# Mutating a minibinder against DNA distortion polypeptide 3

The target is bacterial DNA distortion polypeptide 3.

Target sequence: MSYRLIDFLNSDDAMLFTILAKNLKEKYACVCKVRLSEFLYSTQQEGSKEFYDEFQTVNLITVPFAIFDVTTGKLSATVFFNKNGFDGKGLLEAKGILCIGISDYKDVLISEDLAIFMV

Starting binder sequence: NHIEAKMKRYQKLLKWLLETLPQLQALLAQLIQAFKDAGGDGERQADLQAKIKDTEREISKVKKHIVEARAMLAKLAQ

Folding the sequences together gives this model.
Amino acid sequence: MSYRLIDFLNSDDAMLFTILAKNLKEKYACVCKVRLSEFLYSTQQEGSKEFYDEFQTVNLITVPFAIFDVTTGKLSATVFFNKNGFDGKGLLEAKGILCIGISDYKDVLISEDLAIFMV
Amino acid sequence: NHIEAKMKRYQKLLKWLLETLPQLQALLAQLIQAFKDAGGDGERQADLQAKIKDTEREISKVKKHIVEARAMLAKLAQ
């Protein structure tokens, strides 16, 4: 059994990450490919089956691009490519977090939903 | 006004695309030279060839986006 090194970002991901990093207002930053469990925590009793099941649900979902407010540490929005979808969209929207689908990295600069985050 | 705001967003996009295209073209040239320099290392050559293909695809996409951004700006200026 062996492992091989793989690239973290494909070219489309790298273009999206770069254009976000260059164009976000100073109070925001972007990270990519973080587990949804970084943002959502079960309210069930710790140690229960329900808690474990809810933890596994959020721990197995990847947030493609997370925009957070660096002054508060809070998640402000997510971005994902529409062709890939985002399994965490419903869970985050239920907590008031905007989850913005785009078709291509160029859409970052023309999206009305993202405009409030951009310089 | 909504049209003016949309024009400004597309102008910013067009500027970014026009700046990005020569950067990708320079990267492609660097990858091609690295491929030539890697003679005798088949694993490195295969990796570089995949990166060359990806970079060529991105250049093609950026060129298409430039055409589309210019068309949208022309439409909004009517």
């Amino acid at each position: 059994m062996s492992y091989r090194l793989i690239d973290f970002l494909n070219s489309d991901d790298a273009m999206l990450f770069t254009i976000l990093a260059k164009n976000l207002k100073e109070k925001y930053a972007c990270v990519c490919k973080v587990r949804l469990s970084e943002f959502l925590y079960s309210t069930q009793q710790e140690g229960s089956k329900e808690f474990y099941d809810e933890f596994q649900t959020v721990n197995l979902i990847t947030v493609p691009f997370a925009i957070f407010d660096v002054t508060t540490g809070k998640l402000s929005a997510t971005v994902f490519f529409n062709k890939n979808g985002f399994d965490g969209k419903g869970l985050l929207e239920a907590k008031g977090i905007l989850c913005i689908g785009i078709s291509d990295y160029k859409d970052v600069l023309i999206s009305e939903d993202l405009a409030i985050f951009m310089v | 006004n909504h049209i003016e705001a949309k024009m400004k967003r597309y102008q910013k996009l067009l500027k970014w695309l026009l700046e990005t295209l020569p950067q990708l073209q320079a990267l492609l040239a660097q990858l091609i030279q690295a491929f030539k320099d890697a003679g005798g290392d088949g694993e490195r050559q295969a990796d570089l060839q995949a990166k060359i293909k990806d970079t060529e695809r991105e250049i093609s996409k950026v060129k298409k986006h430039i055409v589309e951004a210019r068309a949208m700006l022309a439409k909004l200026a009517q």

Nothing here has been measured: all structures and all effects on binding are computed predictions.

## Design 1: K12E and D54L

For binding to the target, K12E with D54L is predicted to be neutral. Lys12, on the binder's first helix, hydrogen-bonds to the target's Asn23 and Val119 backbone and rests against its Leu109. Glutamate loses those bonds and only grazes the leucine. On the second helix, Leu54 gives up the faint contact of Asp54 with target Ser11.

The lysine's bonds appear dispensable, although one mutation could be masking the other. The starting sequence remains the working design, on which the next mutation is made.

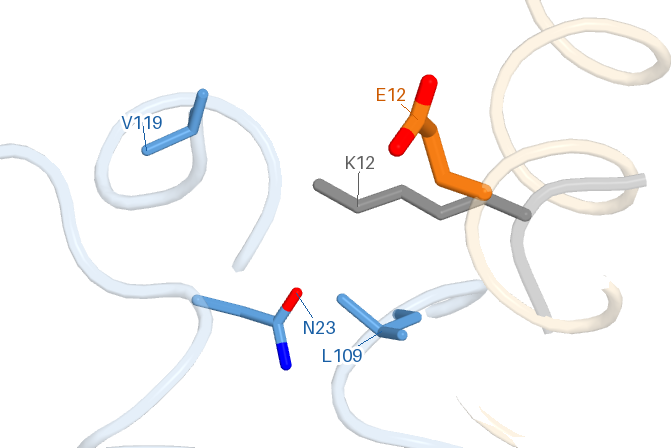
Binder mutation K12E beside target Asn23, Leu109 and Val119, with the old side chain in gray, the new one in orange and target residues in blue. Here and below, any dashes link polar atoms that lie close in one sampled model; the text goes by what most predictions agree on, which may be fewer bonds.

## Design 2: E4P

The E4P variant's predicted binding parallels that of the working design. Neither glutamate nor proline keeps a contact with the target from this position. Proline usually disturbs a helix, but it probably costs little so near the start of the first helix, where backbone amides lack helical partners anyway. The mutation is not kept.

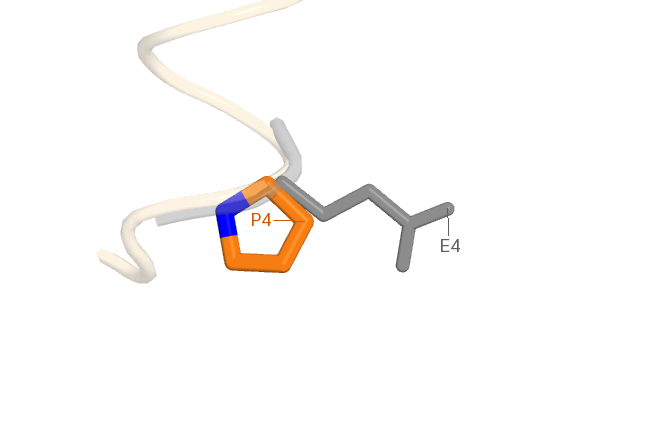
Binder mutation E4P, with no target residue near enough to draw.

## Design 3: S60A

The S60A variant is predicted to bind about as strongly as the working design. Position 60, on the binder's second helix, has no lasting target contact as serine or alanine. Nearby, binder Glu58 shifts its packing from target Ser11 toward Met15 and Tyr105, to no apparent advantage. Serine stays.

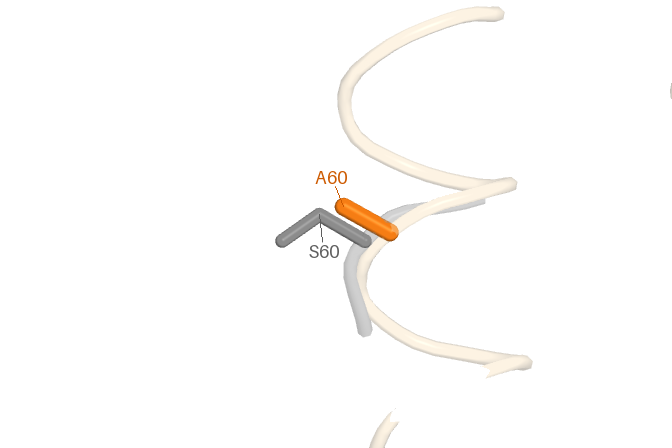
Binder mutation S60A, with no target residue within drawing range.

## Design 4: W16P and H65R

For modelled binding, W16P with H65R is severely detrimental. In the working design, Trp16 of the first helix covers a hydrophobic patch formed by target Met15, Ile19, Tyr105 and Leu109. His65 of the second helix hydrogen-bonds to target Asp104 and lies against Tyr105 and Lys106.

The variant cannot be placed reliably on the target, so its contacts are unknown. Proline plausibly both uncovers the patch and distorts the helix, but its effect cannot be separated from the arginine's. Both mutations are dropped.

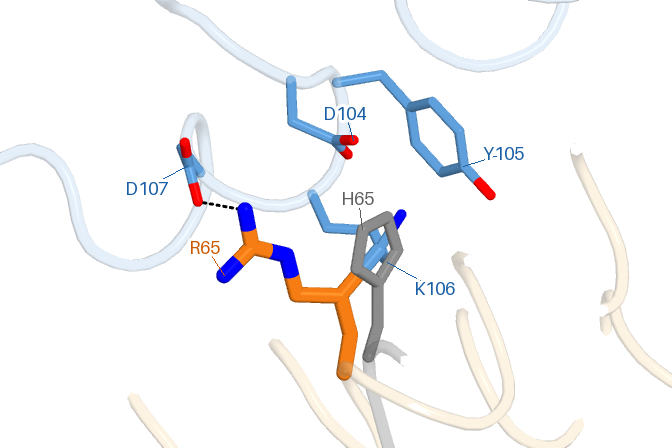
Binder mutation H65R with target Asp104, Tyr105, Lys106 and Asp107.

## Design 5: A29P

Computed binding of the A29P variant roughly matches that of the working design. Neither residue engages the target from this later part of the binder's first helix, so any distortion may simply fail to reach the interface. The working design is unchanged.

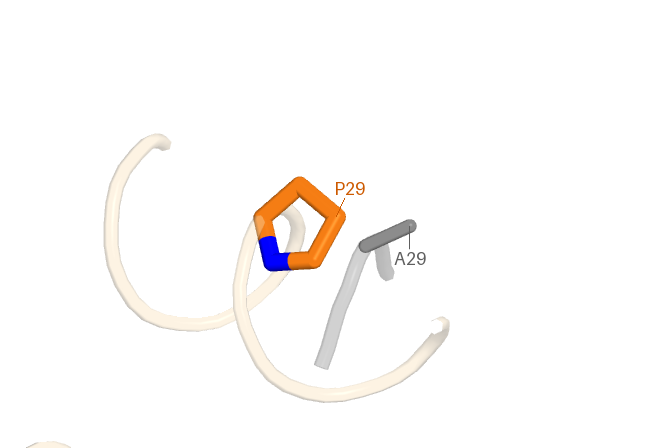
Binder mutation A29P, too far from the target for any of its residues to appear.

## Design 6: W16R

The W16R variant is expected to bind less strongly than the working design. Of the target patch that tryptophan covers, arginine retains only Leu109, and it brings a positive charge close to target Lys22. Binder Arg57 also loses its bonds to target Ser11 and Asp12, and binder Glu58 its bond to Ser11.

The likely lesson is that this patch needs a broad nonpolar face, which a flexible, charged side chain supplies poorly. Trp16 stays.

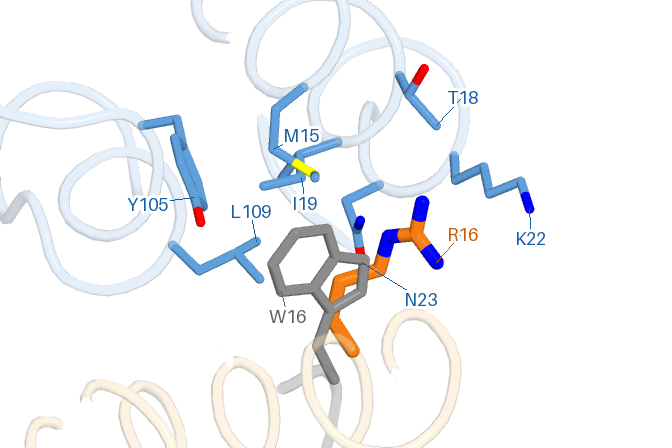
Binder mutation W16R among target Met15, Ile19, Lys22, Tyr105 and Leu109.

## Design 7: K61R

K61R is neutral for predicted binding. Lys61, on the binder's second helix, forms salt bridges with target Asp12 and Asp104. Arginine preserves them and adds contact with target Tyr105, but binder Arg57 lets go of target Ser11 and Asp12. Gains and losses may cancel, and either cation seems to suit these aspartates. The mutation is not adopted.

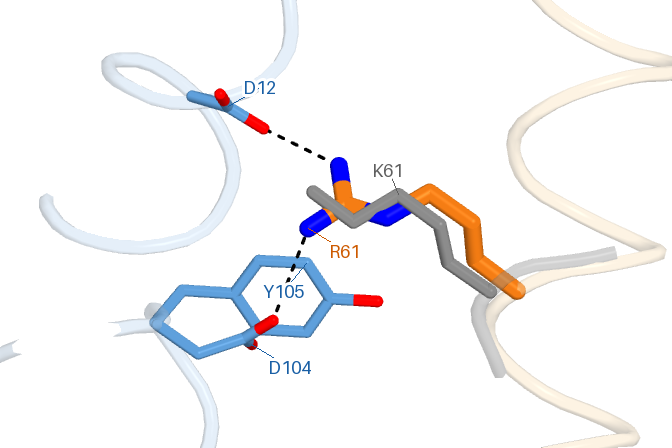
Binder mutation K61R with target Asp12, Asp104 and Tyr105.

## Design 8: E58N and K61I

In predicted binding, the variant with E58N and K61I outperforms the working design. Binder Glu58 hydrogen-bonds to target Ser11 and Tyr105, but holds its negative charge near target Asp12. Asparagine keeps the bonds without the charge. Binder Ile61 forfeits the lysine's salt bridges and merely brushes target Asp104 and Tyr105, while binder Asp54 gains a hydrogen bond to target Ser11.

Relief of repulsion is a plausible explanation, though this design alone cannot assign the credit. Both mutations enter the working design.

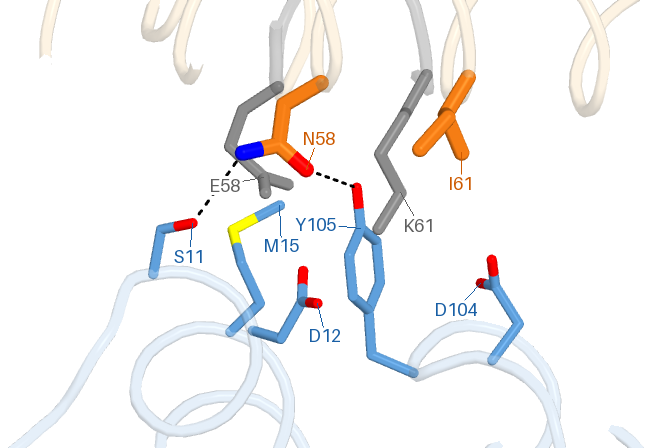
Binder mutations E58N and K61I with target Ser11, Asp12, Met15, Asp104 and Tyr105.

## Design 9: N58Q

The N58Q variant is computed to bind more strongly than the working design. Glutamine retains the hydrogen bonds to target Ser11 and Tyr105, fits against the serine and adds a hydrogen bond to target Asp12. Its extra methylene probably lets the amide donate to the very carboxylate that the original glutamate would repel. Gln58 is carried forward.

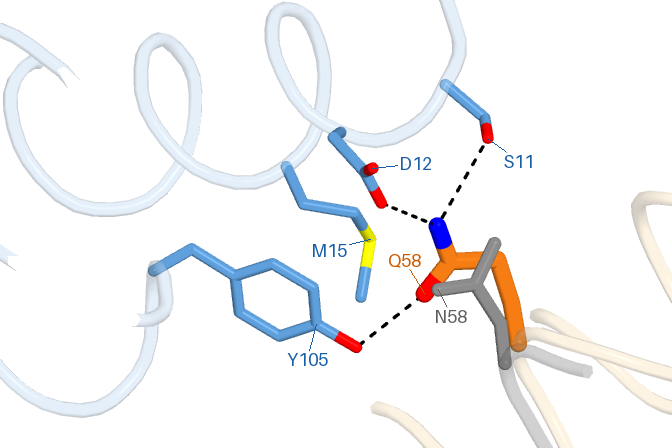
Binder mutation N58Q with target Ser11, Asp12, Met15 and Tyr105.

## Design 10: H65W

For binding to the target, H65W is predicted to be beneficial. At this stage binder His65 hydrogen-bonds to target Asp104 and leans on both that residue and Lys106. Tryptophan gives up the bond but spreads across target Asp104, Tyr105 and Lys106. The larger ring's coverage apparently outweighs the lost bond, as well as the lost packing between binder Gln58 and target Ser11. Trp65 joins the working design.

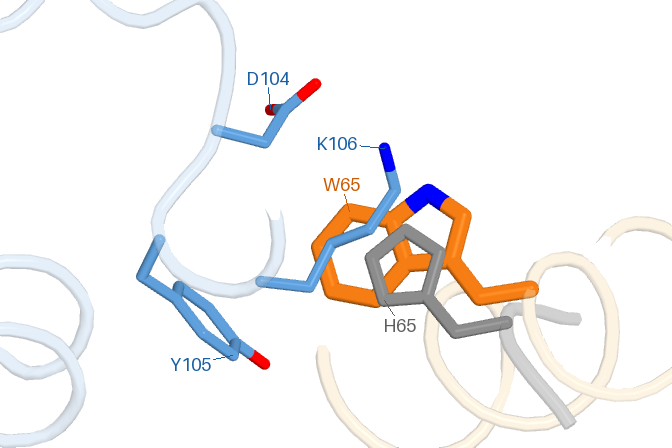
Binder mutation H65W with target Asp104, Tyr105 and Lys106.

## Design 11: E4P and W16F

With E4P and W16F together, modelled binding parallels that of the working design. Binder position 4 again stays clear of the target. Phe16 keeps the tryptophan's contacts with target Ile19, Tyr105 and Leu109 but misses Met15, which binder Thr20 now touches. A smaller aromatic ring seems sufficient, perhaps with this help from a neighbor. Neither mutation is kept.

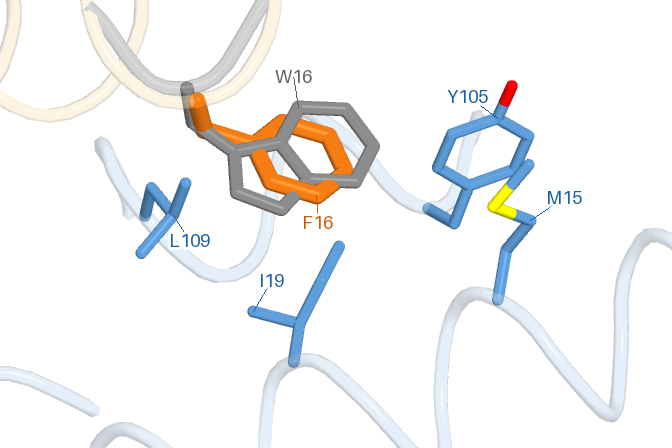
Binder mutation W16F with target Met15, Ile19, Tyr105 and Leu109.

## Design 12: M72E

The M72E variant is expected to bind about as strongly as the working design. Position 72 lies late in the binder's second helix, where neither side chain holds a target contact, so the new charge presumably has little to attract or repel. Methionine stays.

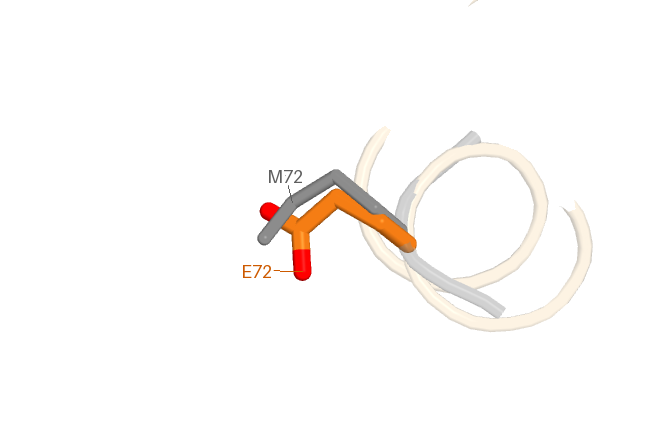
Binder mutation M72E, with no target residue close enough to show.

## Design 13: W16F and R70K

The combination of W16F and R70K is neutral for computed binding. Phenylalanine once more meets target Ile19, Tyr105 and Leu109, leaving Met15 to binder Thr20. Position 70, on the second helix, is out of contact as arginine or lysine. This supports the inference that position 16 needs an aromatic face more than tryptophan in particular. The working design stands.

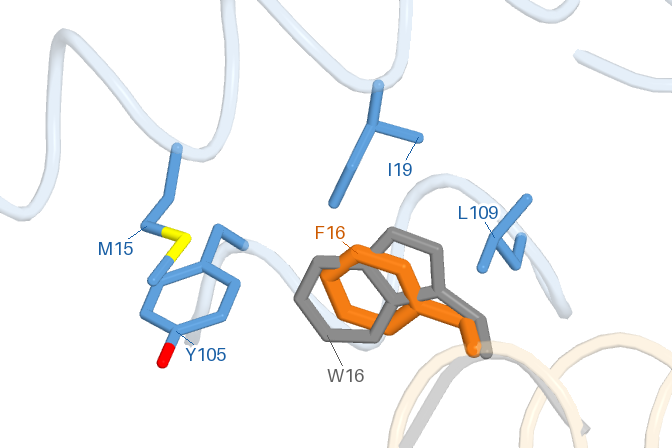
Binder mutation W16F beside target Met15, Ile19, Tyr105 and Leu109.

## Design 14: I61K

The I61K variant's predicted binding surpasses that of the working design. Binder Ile61 by now has no persistent target contact, and restoring lysine recovers the salt bridges to target Asp12 and Asp104. Lys61 is carried forward.

The reversal suggests that the gain in design 8 comes from E58N, with K61I as a passenger, although the surrounding residues have since changed. A favorable pair of mutations can conceal an unfavorable member.

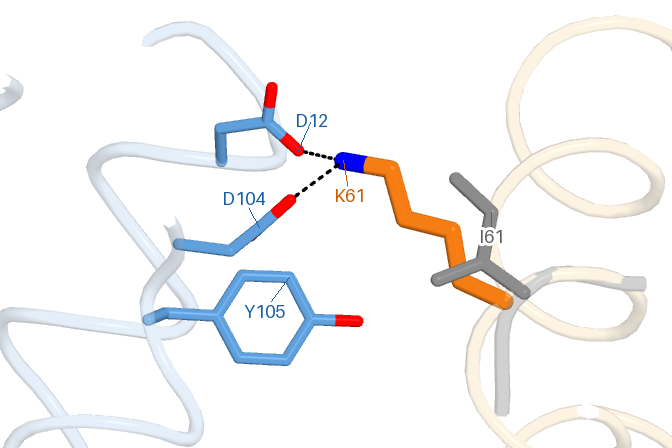
Binder mutation I61K with target Asp12, Asp104 and Tyr105.

## Design 15: K12T and L13K

The variant with K12T and L13K is predicted to bind far less strongly than the working design. Leu13, on the binder's first helix, nestles among target Lys106, Leu109 and Ile110. Lysine there loses Leu109 and sets a like charge beside Lys106. Binder Thr12 loses the hydrogen bonds to target Asn23 and Val119, and binder Arg9 its bond to the backbone of target Ile110.

Because design 1 tolerates similar losses at position 12, L13K is the likelier cause, though it is not tested alone. Both mutations are discarded.

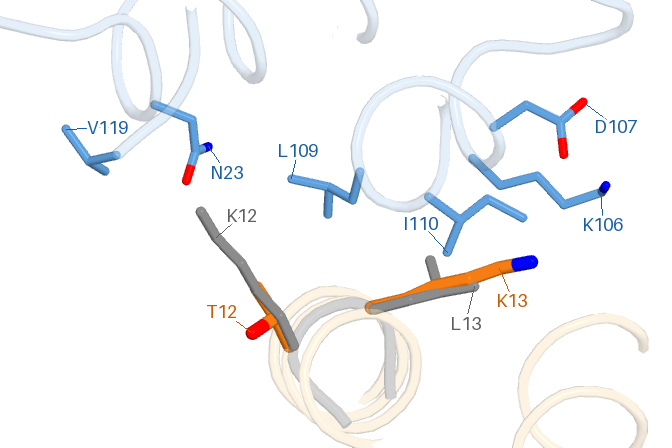
Binder mutations K12T and L13K with target Asn23, Lys106, Leu109, Ile110 and Val119.

## Design 16: H2R and L13R

For predicted binding, H2R with L13R is highly detrimental. Near the start of the binder, Arg2 loses only the histidine's glancing contact with target Glu112. Binder Arg13 gains a salt bridge to target Asp107 and a hydrogen bond to the Lys106 backbone, yet it too abandons Leu109 and approaches the charge of Lys106. Binder Arg9 again loses its backbone bond to target Ile110.

The shared pattern points to position 13, where new polar bonds apparently cannot replace a fitted hydrophobic side chain. Neither mutation is adopted.

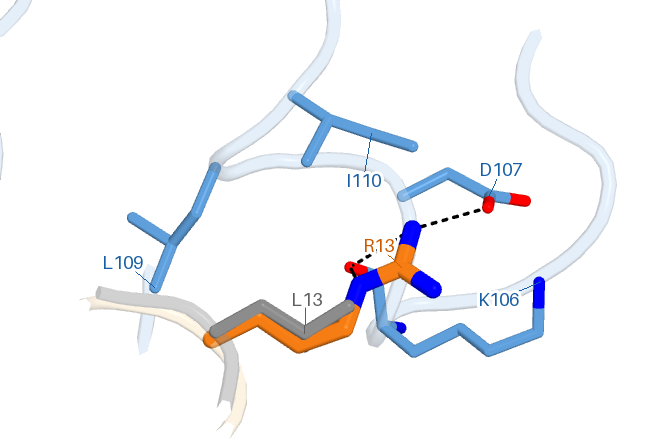
Binder mutation L13R with target Lys106, Asp107, Leu109 and Ile110.

## Design 17: W65Q

In modelled binding, the W65Q variant underperforms the working design. Where tryptophan spans target Asp104, Tyr105 and Lys106, glutamine reaches only Lys106. Binder Lys61 picks up contact with target Tyr105, evidently too little to compensate. As with the histidine comparison, ring area seems to matter here. Trp65 stays.

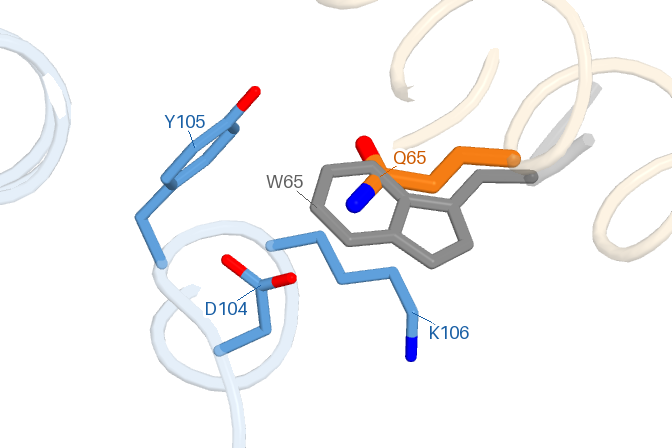
Binder mutation W65Q with target Asp104, Tyr105 and Lys106.

## What the target wants from a binder

Design 14 is the best overall. It differs from the start only by E58Q and H65W, yet its predicted binding is far better, and its interface is modelled with confidence.

Final binder sequence: NHIEAKMKRYQKLLKWLLETLPQLQALLAQLIQAFKDAGGDGERQADLQAKIKDTERQISKVKKWIVEARAMLAKLAQ

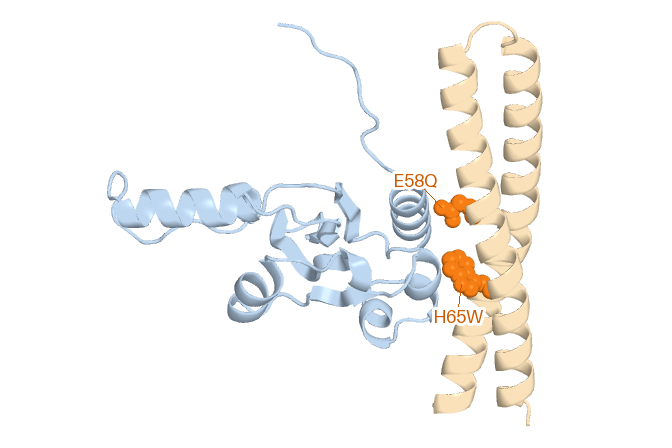
The final complex, with the target in pale blue, the binder in pale orange and the side chains changed by E58Q and H65W as orange spheres.

On the binder's first helix, the predictions favor nonpolar anchors: leucine at 13 against target Lys106, Leu109 and Ile110, and tryptophan or phenylalanine at 16 over the patch around target Ile19 and Tyr105. Binder Arg9 and Tyr10 adjoin target Ile110, with the arginine also pairing with target Glu112, though neither is tested by mutation.

On the second helix, they favor a neutral amide at 58, preferably glutamine, to hydrogen-bond with target Ser11, Asp12 and Tyr105. Position 61 suits a cation bridging target Asp12 and Asp104, and position 65 a large aromatic ring across target Asp104, Tyr105 and Lys106.

Mutations away from the interface make little predicted difference. The predictions argue against a negative charge at 58, a positive charge at 13 or 16, proline at 16 and a smaller polar residue at 65, with the caveat that the evidence on Glu58, position 13 and Pro16 comes from paired mutations.